Engineer: The target is Stress-response A/B barrel domain-containing protein: MIKHIVMWKLKEQAEGADRATNAREMKRRLDECATVVPGILTFEVTLAQPDLEATYDVVLYSEFADRAALEGYIKHPTHQAVVPFIGAIREGRQCMDYEV

The starting antibody Fv, numbered sequentially along each chain, is: VH: QVQLVQSGAEVKKPGASVKVSCKAFGYTFTYGAIHWVRQAPGQGLEWVGWILPKTGTTNYAQKFQGRVTMTRDTSISTAYMELSRLRSDDTAVYYCARLNAIDENGNVRDYWGQGTMVTVSS VL: DIQMTQSPSSVSASVGDRVTIACRASQSISKYLNWYQQRPGKAPQLLIYAANNLQSGVPSRFSGSGSGTDFTLTINSLQPEDFATYYCQQYYSPPRTFGGGTKLEIK

Co-folded model of the target and the binder:
């Protein structure tokens, strides 16, 4: 099983919208990737919650059956279509992949 | 053995709501989405949407936005689809399914419930 | 939404025949296409995923081909259990959409 964890810090303003609006749109687009390939086990996209500490604005917590499932997700056209939007609205990205 | 078992047939009047259940067996219920697909008598297959049981996140076909609600109860490994403001053209068999799952041998498989007939008549 | 068009809508054939079913997408879907078999009164069953990969346990007389917009399911040497309705489904982009189906009937 591969865990794929990504956190993004978003720009205050980008793509004609504020951070909160862009965070919701980012979640909407990423959620469309939740079922695109075989072997996606967990796919959680969560926005920073006002009553919990968050130093980032958006998190993806995901689990894949194997490395082939992760690679298939990365290459899938639905995911590739989201990448330019995320790049335009983010100011930071942290990622850790690990196998268990 | 992976299995999806659905609730029984329902007869409803126009304007009512129906809630179909889908109980999952033989796998980690929070892994992957549960899809809902319907089929009107003598017609083709139509995708309604999916739910991610772990988070409750949903994705609905535009046609059903505002009328469908998908939920789950992870304590009993059960997914639900509720369709409101029923019309006669909602008469169909409703399937729950795990699409593009990975079995214990690493093979791609689908798992479908047996279907639930919902009849909407006045 | 990506529309999937199947042809023919029905076909009559005999045991032992070779049958070809076509599916066309309204835009390129690469190879992100499934084929399903549905017998009367039963749930659909996956036959082929990613255009040309047989699901484990599916007989080798079934094959899929195509990429982009045009896809084909071929059944060689029809058996009695193959008389069913066949659906294509794209999973390139949401929403997932099905073709209208092809009913394969005994002649």
């Amino acid at each position: 099983m591969i865990k794929h964890i990504v956190m993004w810090k978003l720009k205050e303003q980008a793509e004609g919208a504020d951070r909160a609006t862009n965070a919701r749109e980012m979640k909407r687009r990423l959620d469309e990737c939740a079922t695109v390939v075989p072997g996606i086990l967990t796919f959680e996209v969560t926005l920073a919650q006002p009553d919990l500490e968050a130093t980032y604005d958006v998190v993806l917590y995901s689990e894949f059956a194997d490395r082939a499932a992760l690679e298939g997700y990365i290459k899938h056209p639905t995911h590739q279509a989201v990448v330019p939007f995320i790049g335009a609205i983010r100011e930071g990205r942290q990622c850790m992949d690990y196998e268990v | 053995q992976v299995q999806l078992v659905q609730s029984g047939a329902e007869v409803k009047k126009p304007g009512a709501s129906v809630k179909v259940s889908c109980k999952a067996f033989g796998y980690t219920f929070t892994y992957g989405a549960i899809h809902w697909v319907r089929q009107a008598p003598g017609q083709g297959l139509e995708w309604v949407g999916w739910i991610l049981p772990k988070t409750g996140t949903t994705n609905y076909a535009q046609k059903f936005q505002g009328r469908v609600t998908m939920t789950r109860d992870t304590s009993i490994s059960t997914a639900y689809m509720e369709l409101s403001r029923l019309r006669s053209d909602d008469t169909a068999v409703y399937y729950c399914a795990r699409l593009n799952a990975i079995d214990e041998n690493g093979n791609v498989r689908d798992y479908w419930g047996q279907g639930t007939m919902v009849t909407v008549s006045s | 939404d990506i529309q999937m068009t199947q042809s023919p809508s029905s076909v009559s054939a005999s045991v032992g025949d070779r049958v070809t079913i076509a599916c066309r997408a309204s835009q390129s879907i690469s190879k992100y296409l499934n084929w399903y078999q549905q017998r009367p009164g039963k749930a659909p069953q996956l036959l082929i995923y990613a255009a040309n990969n047989l699901q484990s346990g599916v007989p080798s007389r079934f094959s899929g081909s195509g990429s982009g917009t045009d896809f084909t399911l071929t059944i060689n040497s029809l058996q009695p259990e193959d008389f069913a309705t066949y659906y294509c489904q794209q999973y390139y982009s949401p929403p997932r959409t099905f073709g209208g189906g092809t009913k394969l009937e005994i002649k």

Analyst: All structures and binding outcomes here are computed predictions, not measurements.

Engineer: The first trial pairs VH p.Tyr31Val/VL p.Tyr91His. In CDR-H1, Tyr31 rests against target Leu41; in CDR-L3, the Tyr91 backbone hydrogen-bonds to target His76. What is the expected affinity change?

Analyst: An increase, so this becomes the template, the design that further mutations build on. Both contacts persist, and His91 adds a hydrogen bond to the backbone of target Val36. That bond may help, though this trial cannot separate the two mutations.

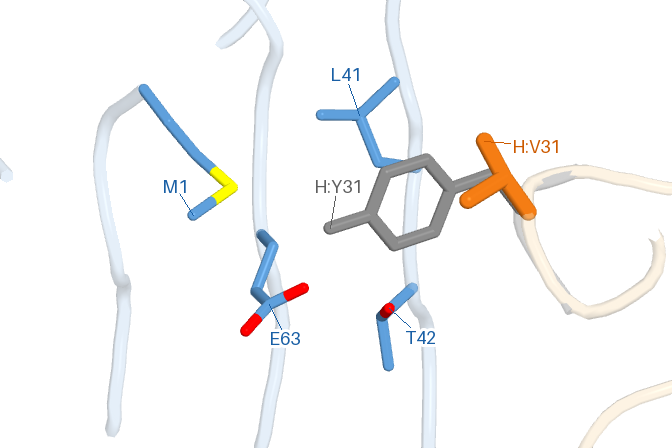
VH p.Tyr31Val, with the old side chain gray, the new one orange, and target Met1, Leu41, Thr42 and Glu63 blue. The close-ups each come from a single predicted structure, whose polar contacts are dashed; the discussion ignores those that don't recur across predictions.

Engineer: VH p.Val31Phe/p.Asn100Trp changes the valine on target Leu41 and a CDR-H3 asparagine on target Pro38. Is predicted binding stronger or weaker?

Analyst: Neither; about equal, and the template stays. Phe31 adds target Met1, while Trp100 spans target Val36, Val37 and Pro38 and forms a backbone hydrogen bond with Gly39. Extra contacts need not bring a gain.

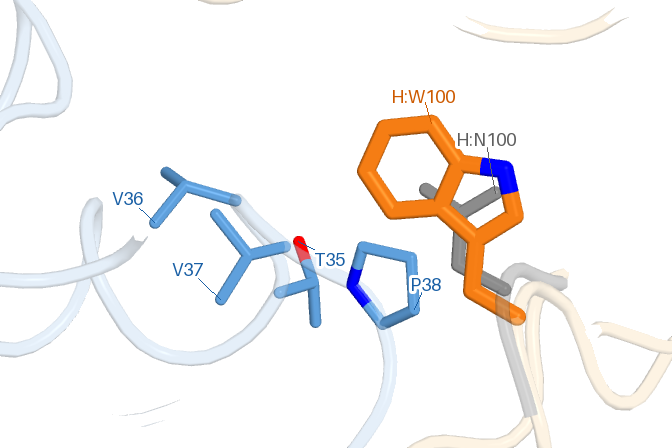
VH p.Asn100Trp beside target Thr35 through Pro38.

Engineer: VL p.Tyr91His is reversed by p.His91Tyr, replacing the histidine bonded to target Val36 and His76. Might this variant bind more poorly?

Analyst: Yes, far poorer binding is expected, so His91 stays. Tyrosine keeps only the His76 bond. Histidine's compact ring probably places a nitrogen where the target loop's backbone can use it.

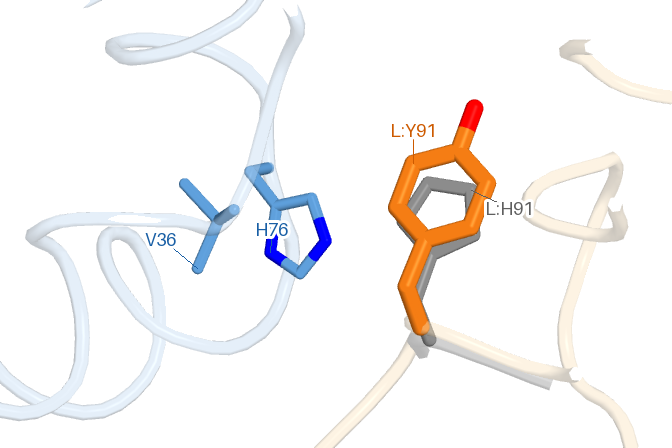
VL p.His91Tyr with target Val36 and His76.

Engineer: Consider VH p.Thr57Asn in CDR-H2, where threonine lies against Asp31 of a target helix. Does it raise, lower, or preserve predicted binding?

Analyst: It lowers it sharply. Asn57 only grazes target Lys27, Asp31 and Val45, and VH Trp50 loses a hydrogen bond to target Thr35. Threonine's branched shape may help seat this part of the antibody.

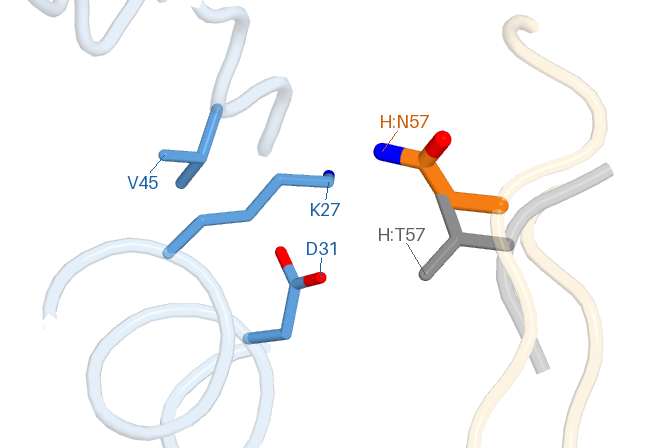
VH p.Thr57Asn with target Lys27, Asp31 and Val45.

Engineer: VH p.Asn100Met replaces the asparagine touching target Pro38. What affinity change is expected?

Analyst: An increase, and Met100 joins the template. It contacts target Val37 as well as Pro38. A flexible, nonpolar side chain likely suits this hydrophobic loop better than a short amide.

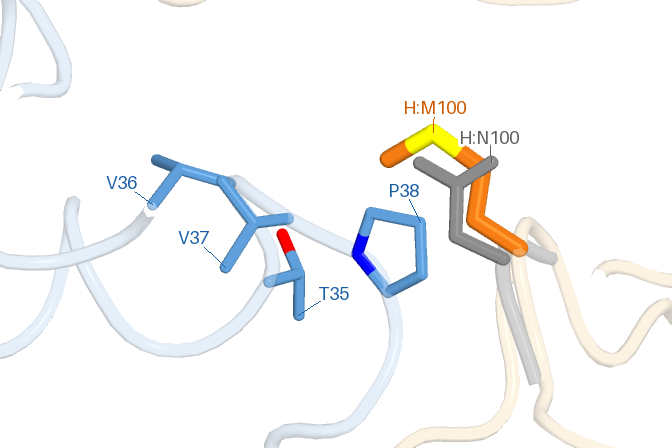
VH p.Asn100Met beside target Thr35 through Pro38.

Engineer: VH p.Leu52Tyr changes the CDR-H2 leucine resting on target Ala34. Is modelled binding stronger or weaker?

Analyst: Much weaker. The variant has no reliable predicted placement, so its contacts cannot explain the result. The ring may simply be too bulky here.

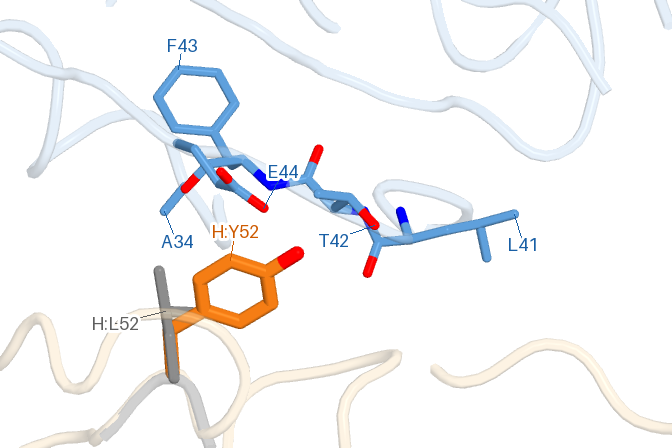
VH p.Leu52Tyr, laid onto the earlier design's pose, with target Ala34 and Leu41 through Glu44.

Engineer: VH p.Thr57Phe puts a ring in place of the threonine against target Asp31. Might it bind more poorly?

Analyst: Yes, far poorer binding is expected. Again the complex is too uncertain to read, so crowding against the helix is only a guess.

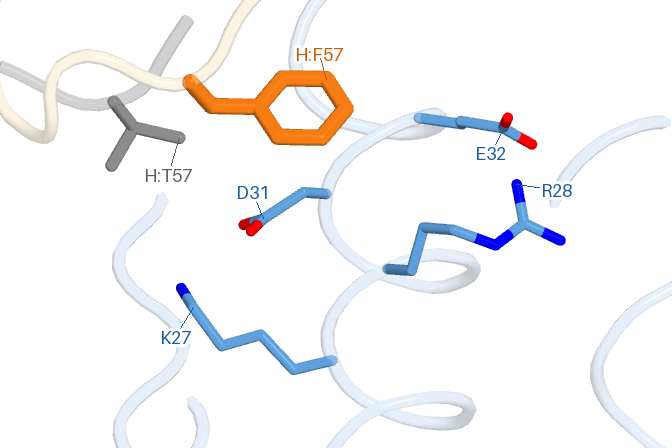
VH p.Thr57Phe with target Lys27, Arg28, Asp31 and Glu32.

Engineer: Consider VH p.Met100Ala, shortening the side chain on target Val37 and Pro38. Does it raise, lower, or preserve predicted binding?

Analyst: It lowers it. Alanine keeps Pro38 but loses Val37, which supports the idea that nonpolar reach along this target loop matters.

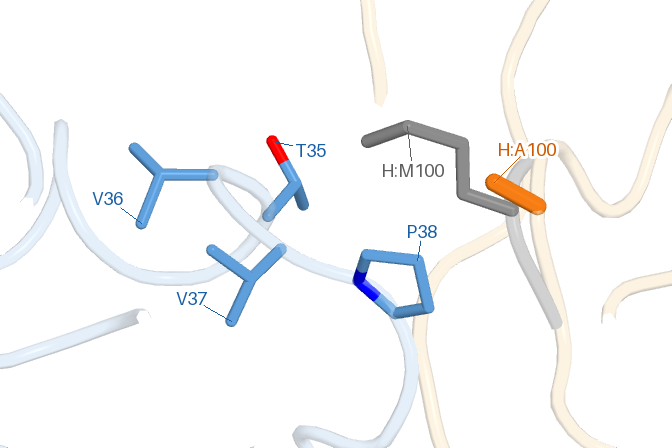
VH p.Met100Ala beside target Thr35 through Pro38.

Engineer: VH p.Gly32Pro alters a CDR-H1 glycine whose backbone hydrogen-bonds to that of Leu41, on a target strand. What is the expected affinity change?

Analyst: A decrease. The bond disappears, and Pro32 merely brushes target Ile40. Proline lacks an amide hydrogen and restricts backbone shape; either could spoil the pairing.

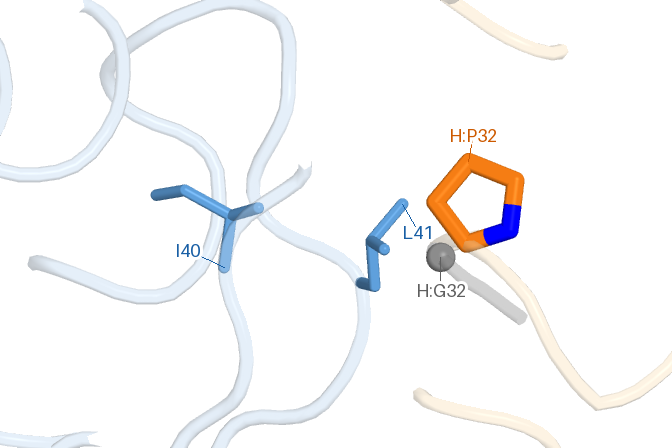
VH p.Gly32Pro with target Ile40 and Leu41.

Engineer: VH p.Leu52Met swaps the leucine on target Ala34 for an unbranched side chain. Is computed binding stronger or weaker?

Analyst: Weaker. Met52 makes only glancing contact with target Ala34, Thr35 and Phe43. Together with the tyrosine trial, this suggests that leucine's shape matters beyond its hydrophobicity.

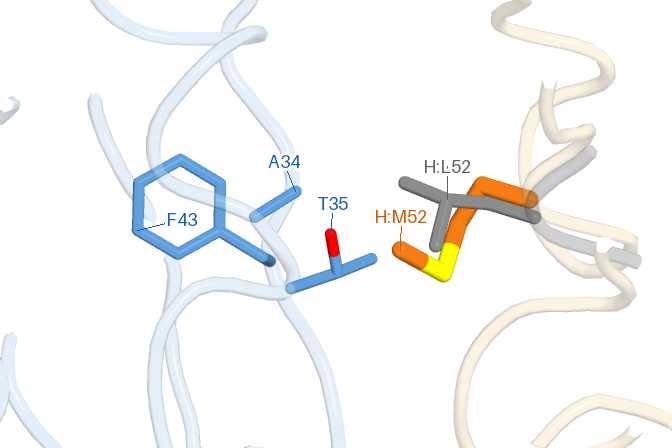
VH p.Leu52Met with target Ala34, Thr35 and Phe43.

Engineer: VH p.Met100Trp enlarges the residue covering target Val37 and Pro38. Might this variant be expected to bind more poorly?

Analyst: No; predicted binding is similar, and Met100 stays. Tryptophan keeps both contacts and adds target Val36, so reaching Val37 may be enough. Phe31 might have masked a benefit of tryptophan in the earlier pair, but no trial isolates it.

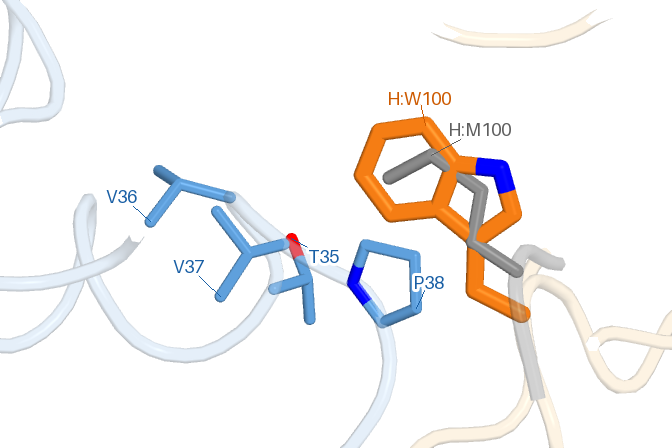
VH p.Met100Trp beside target Thr35 through Pro38.

Engineer: Consider VH p.Val31Tyr, restoring the starting residue where valine meets target Leu41. Does it raise, lower, or preserve modelled binding?

Analyst: It lowers it greatly. Tyr31 now contacts target Pro38 instead of Leu41. Valine therefore matters in this template, perhaps by fitting more easily against the strand. Aromatic residues reach Leu41 in earlier designs, so the effect may depend on the surrounding sequence.

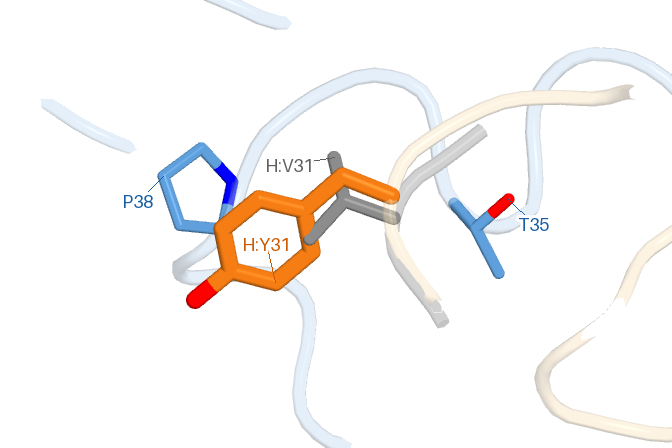
VH p.Val31Tyr, with the old binder laid onto the new pose, near target Thr35 and Pro38.

Engineer: VH p.Thr55Ser removes a methyl group from a CDR-H2 residue lying against target Glu44. What affinity change is expected?

Analyst: None to speak of, so the template keeps threonine. Ser55 only skims Glu44, suggesting that this packing contributes little.

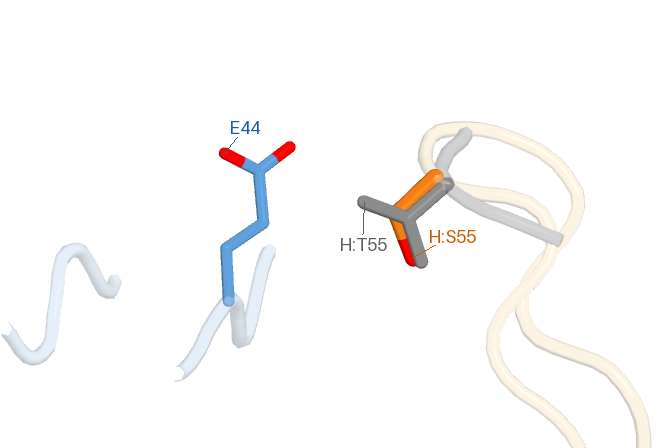
VH p.Thr55Ser with target Glu44.

Engineer: VL p.Tyr92Asn replaces a CDR-L3 tyrosine that touches target Pro77 and hydrogen-bonds through its backbone to target Thr78. Is predicted binding stronger or weaker?

Analyst: Stronger, and Asn92 enters the template. It keeps both interactions with this helix, so the ring appears dispensable, but the contacts do not explain the gain.

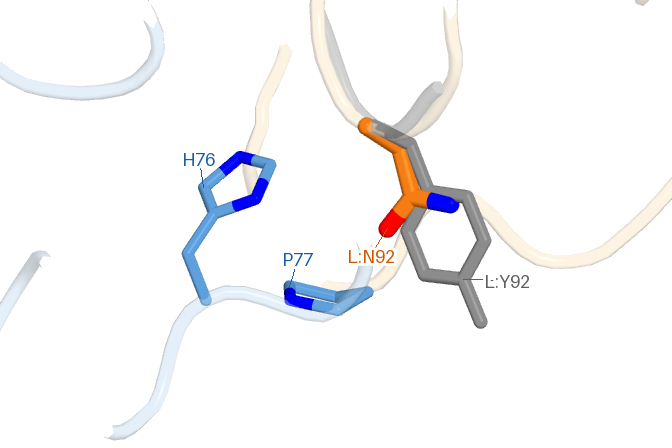
VL p.Tyr92Asn with target His76 and Pro77.

Engineer: VH p.Thr57Phe returns on this template, where threonine only lightly touches target Lys27 and Asp31. Might the variant bind more poorly?

Analyst: Yes, far poorer binding is expected. Phe57 grazes target Lys27, Glu44, Val45 and Thr46, and VH Trp50 loses its bond to target Thr35, as it does with Asn57. Larger residues here may disturb their neighbours' fit.

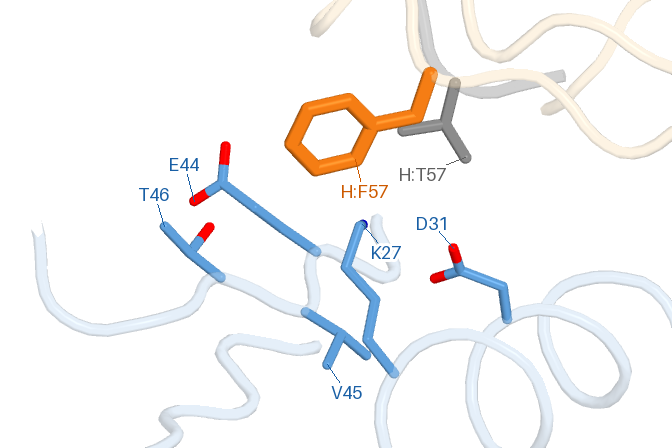
VH p.Thr57Phe with target Lys27, Asp31 and Glu44 through Thr46.

Engineer: Consider VH p.Val108Ile in CDR-H3, where valine sits against target Pro38. Does it raise, lower, or preserve computed binding?

Analyst: It preserves it, and the template is unchanged. Isoleucine meets the same proline, apparently gaining nothing from its extra carbon.

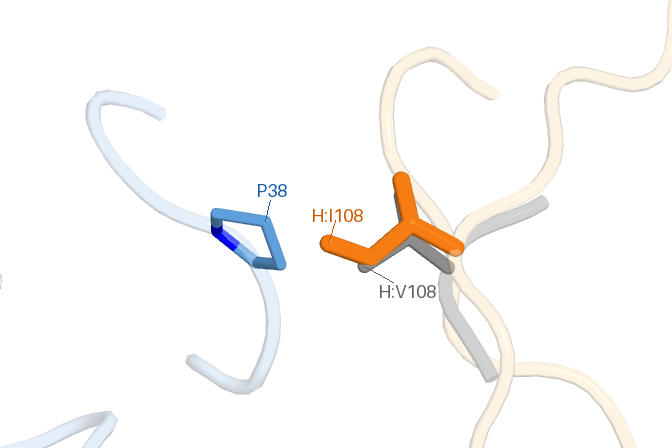
VH p.Val108Ile with target Pro38.

Engineer: Which design comes out best overall?

Analyst: The one carrying VH p.Tyr31Val/p.Asn100Met and VL p.Tyr91His/p.Tyr92Asn. It is predicted to bind far better than the start, with a confidently modelled interface. Its sequence is: VH: QVQLVQSGAEVKKPGASVKVSCKAFGYTFTVGAIHWVRQAPGQGLEWVGWILPKTGTTNYAQKFQGRVTMTRDTSISTAYMELSRLRSDDTAVYYCARLMAIDENGNVRDYWGQGTMVTVSS VL: DIQMTQSPSSVSASVGDRVTIACRASQSISKYLNWYQQRPGKAPQLLIYAANNLQSGVPSRFSGSGSGTDFTLTINSLQPEDFATYYCQQHNSPPRTFGGGTKLEIK

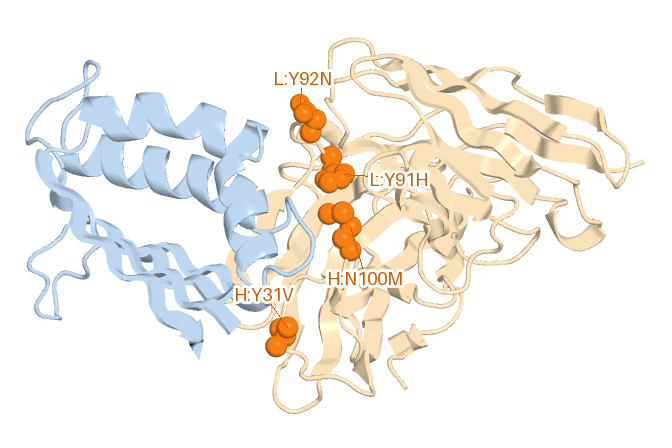
The final complex, with the target pale blue, the binder pale orange, and side chains that differ from the start as orange spheres.

Engineer: What does this target want from a binder?

Analyst: The predictions favor gripping the target's Thr35 to Gly39 loop with both packing and hydrogen bonds. That means a long nonpolar residue at VH 100, methionine or tryptophan, and histidine at VL 91 to bond to the backbone. Against target Leu41, they favor compact VH Val31 and the backbone pairing of VH Gly32. Beside the target helices, they favor VH Leu52, VH Thr57 and VL Asn92.

The modelled interface also includes VH His35, VH Trp50 and VL Arg96 at target Thr35, VH Ile102 at target Pro38, VL Tyr32 at target His76 and Pro77, and a salt bridge from VH Lys54 to target Glu44, though no trial mutates these. VH 55 and 108 each tolerate a conservative swap.

The predictions argue against tyrosine at VL 91 and, in VH, against tyrosine at 31, proline at 32, tyrosine or methionine at 52, asparagine or phenylalanine at 57, and short side chains at 100.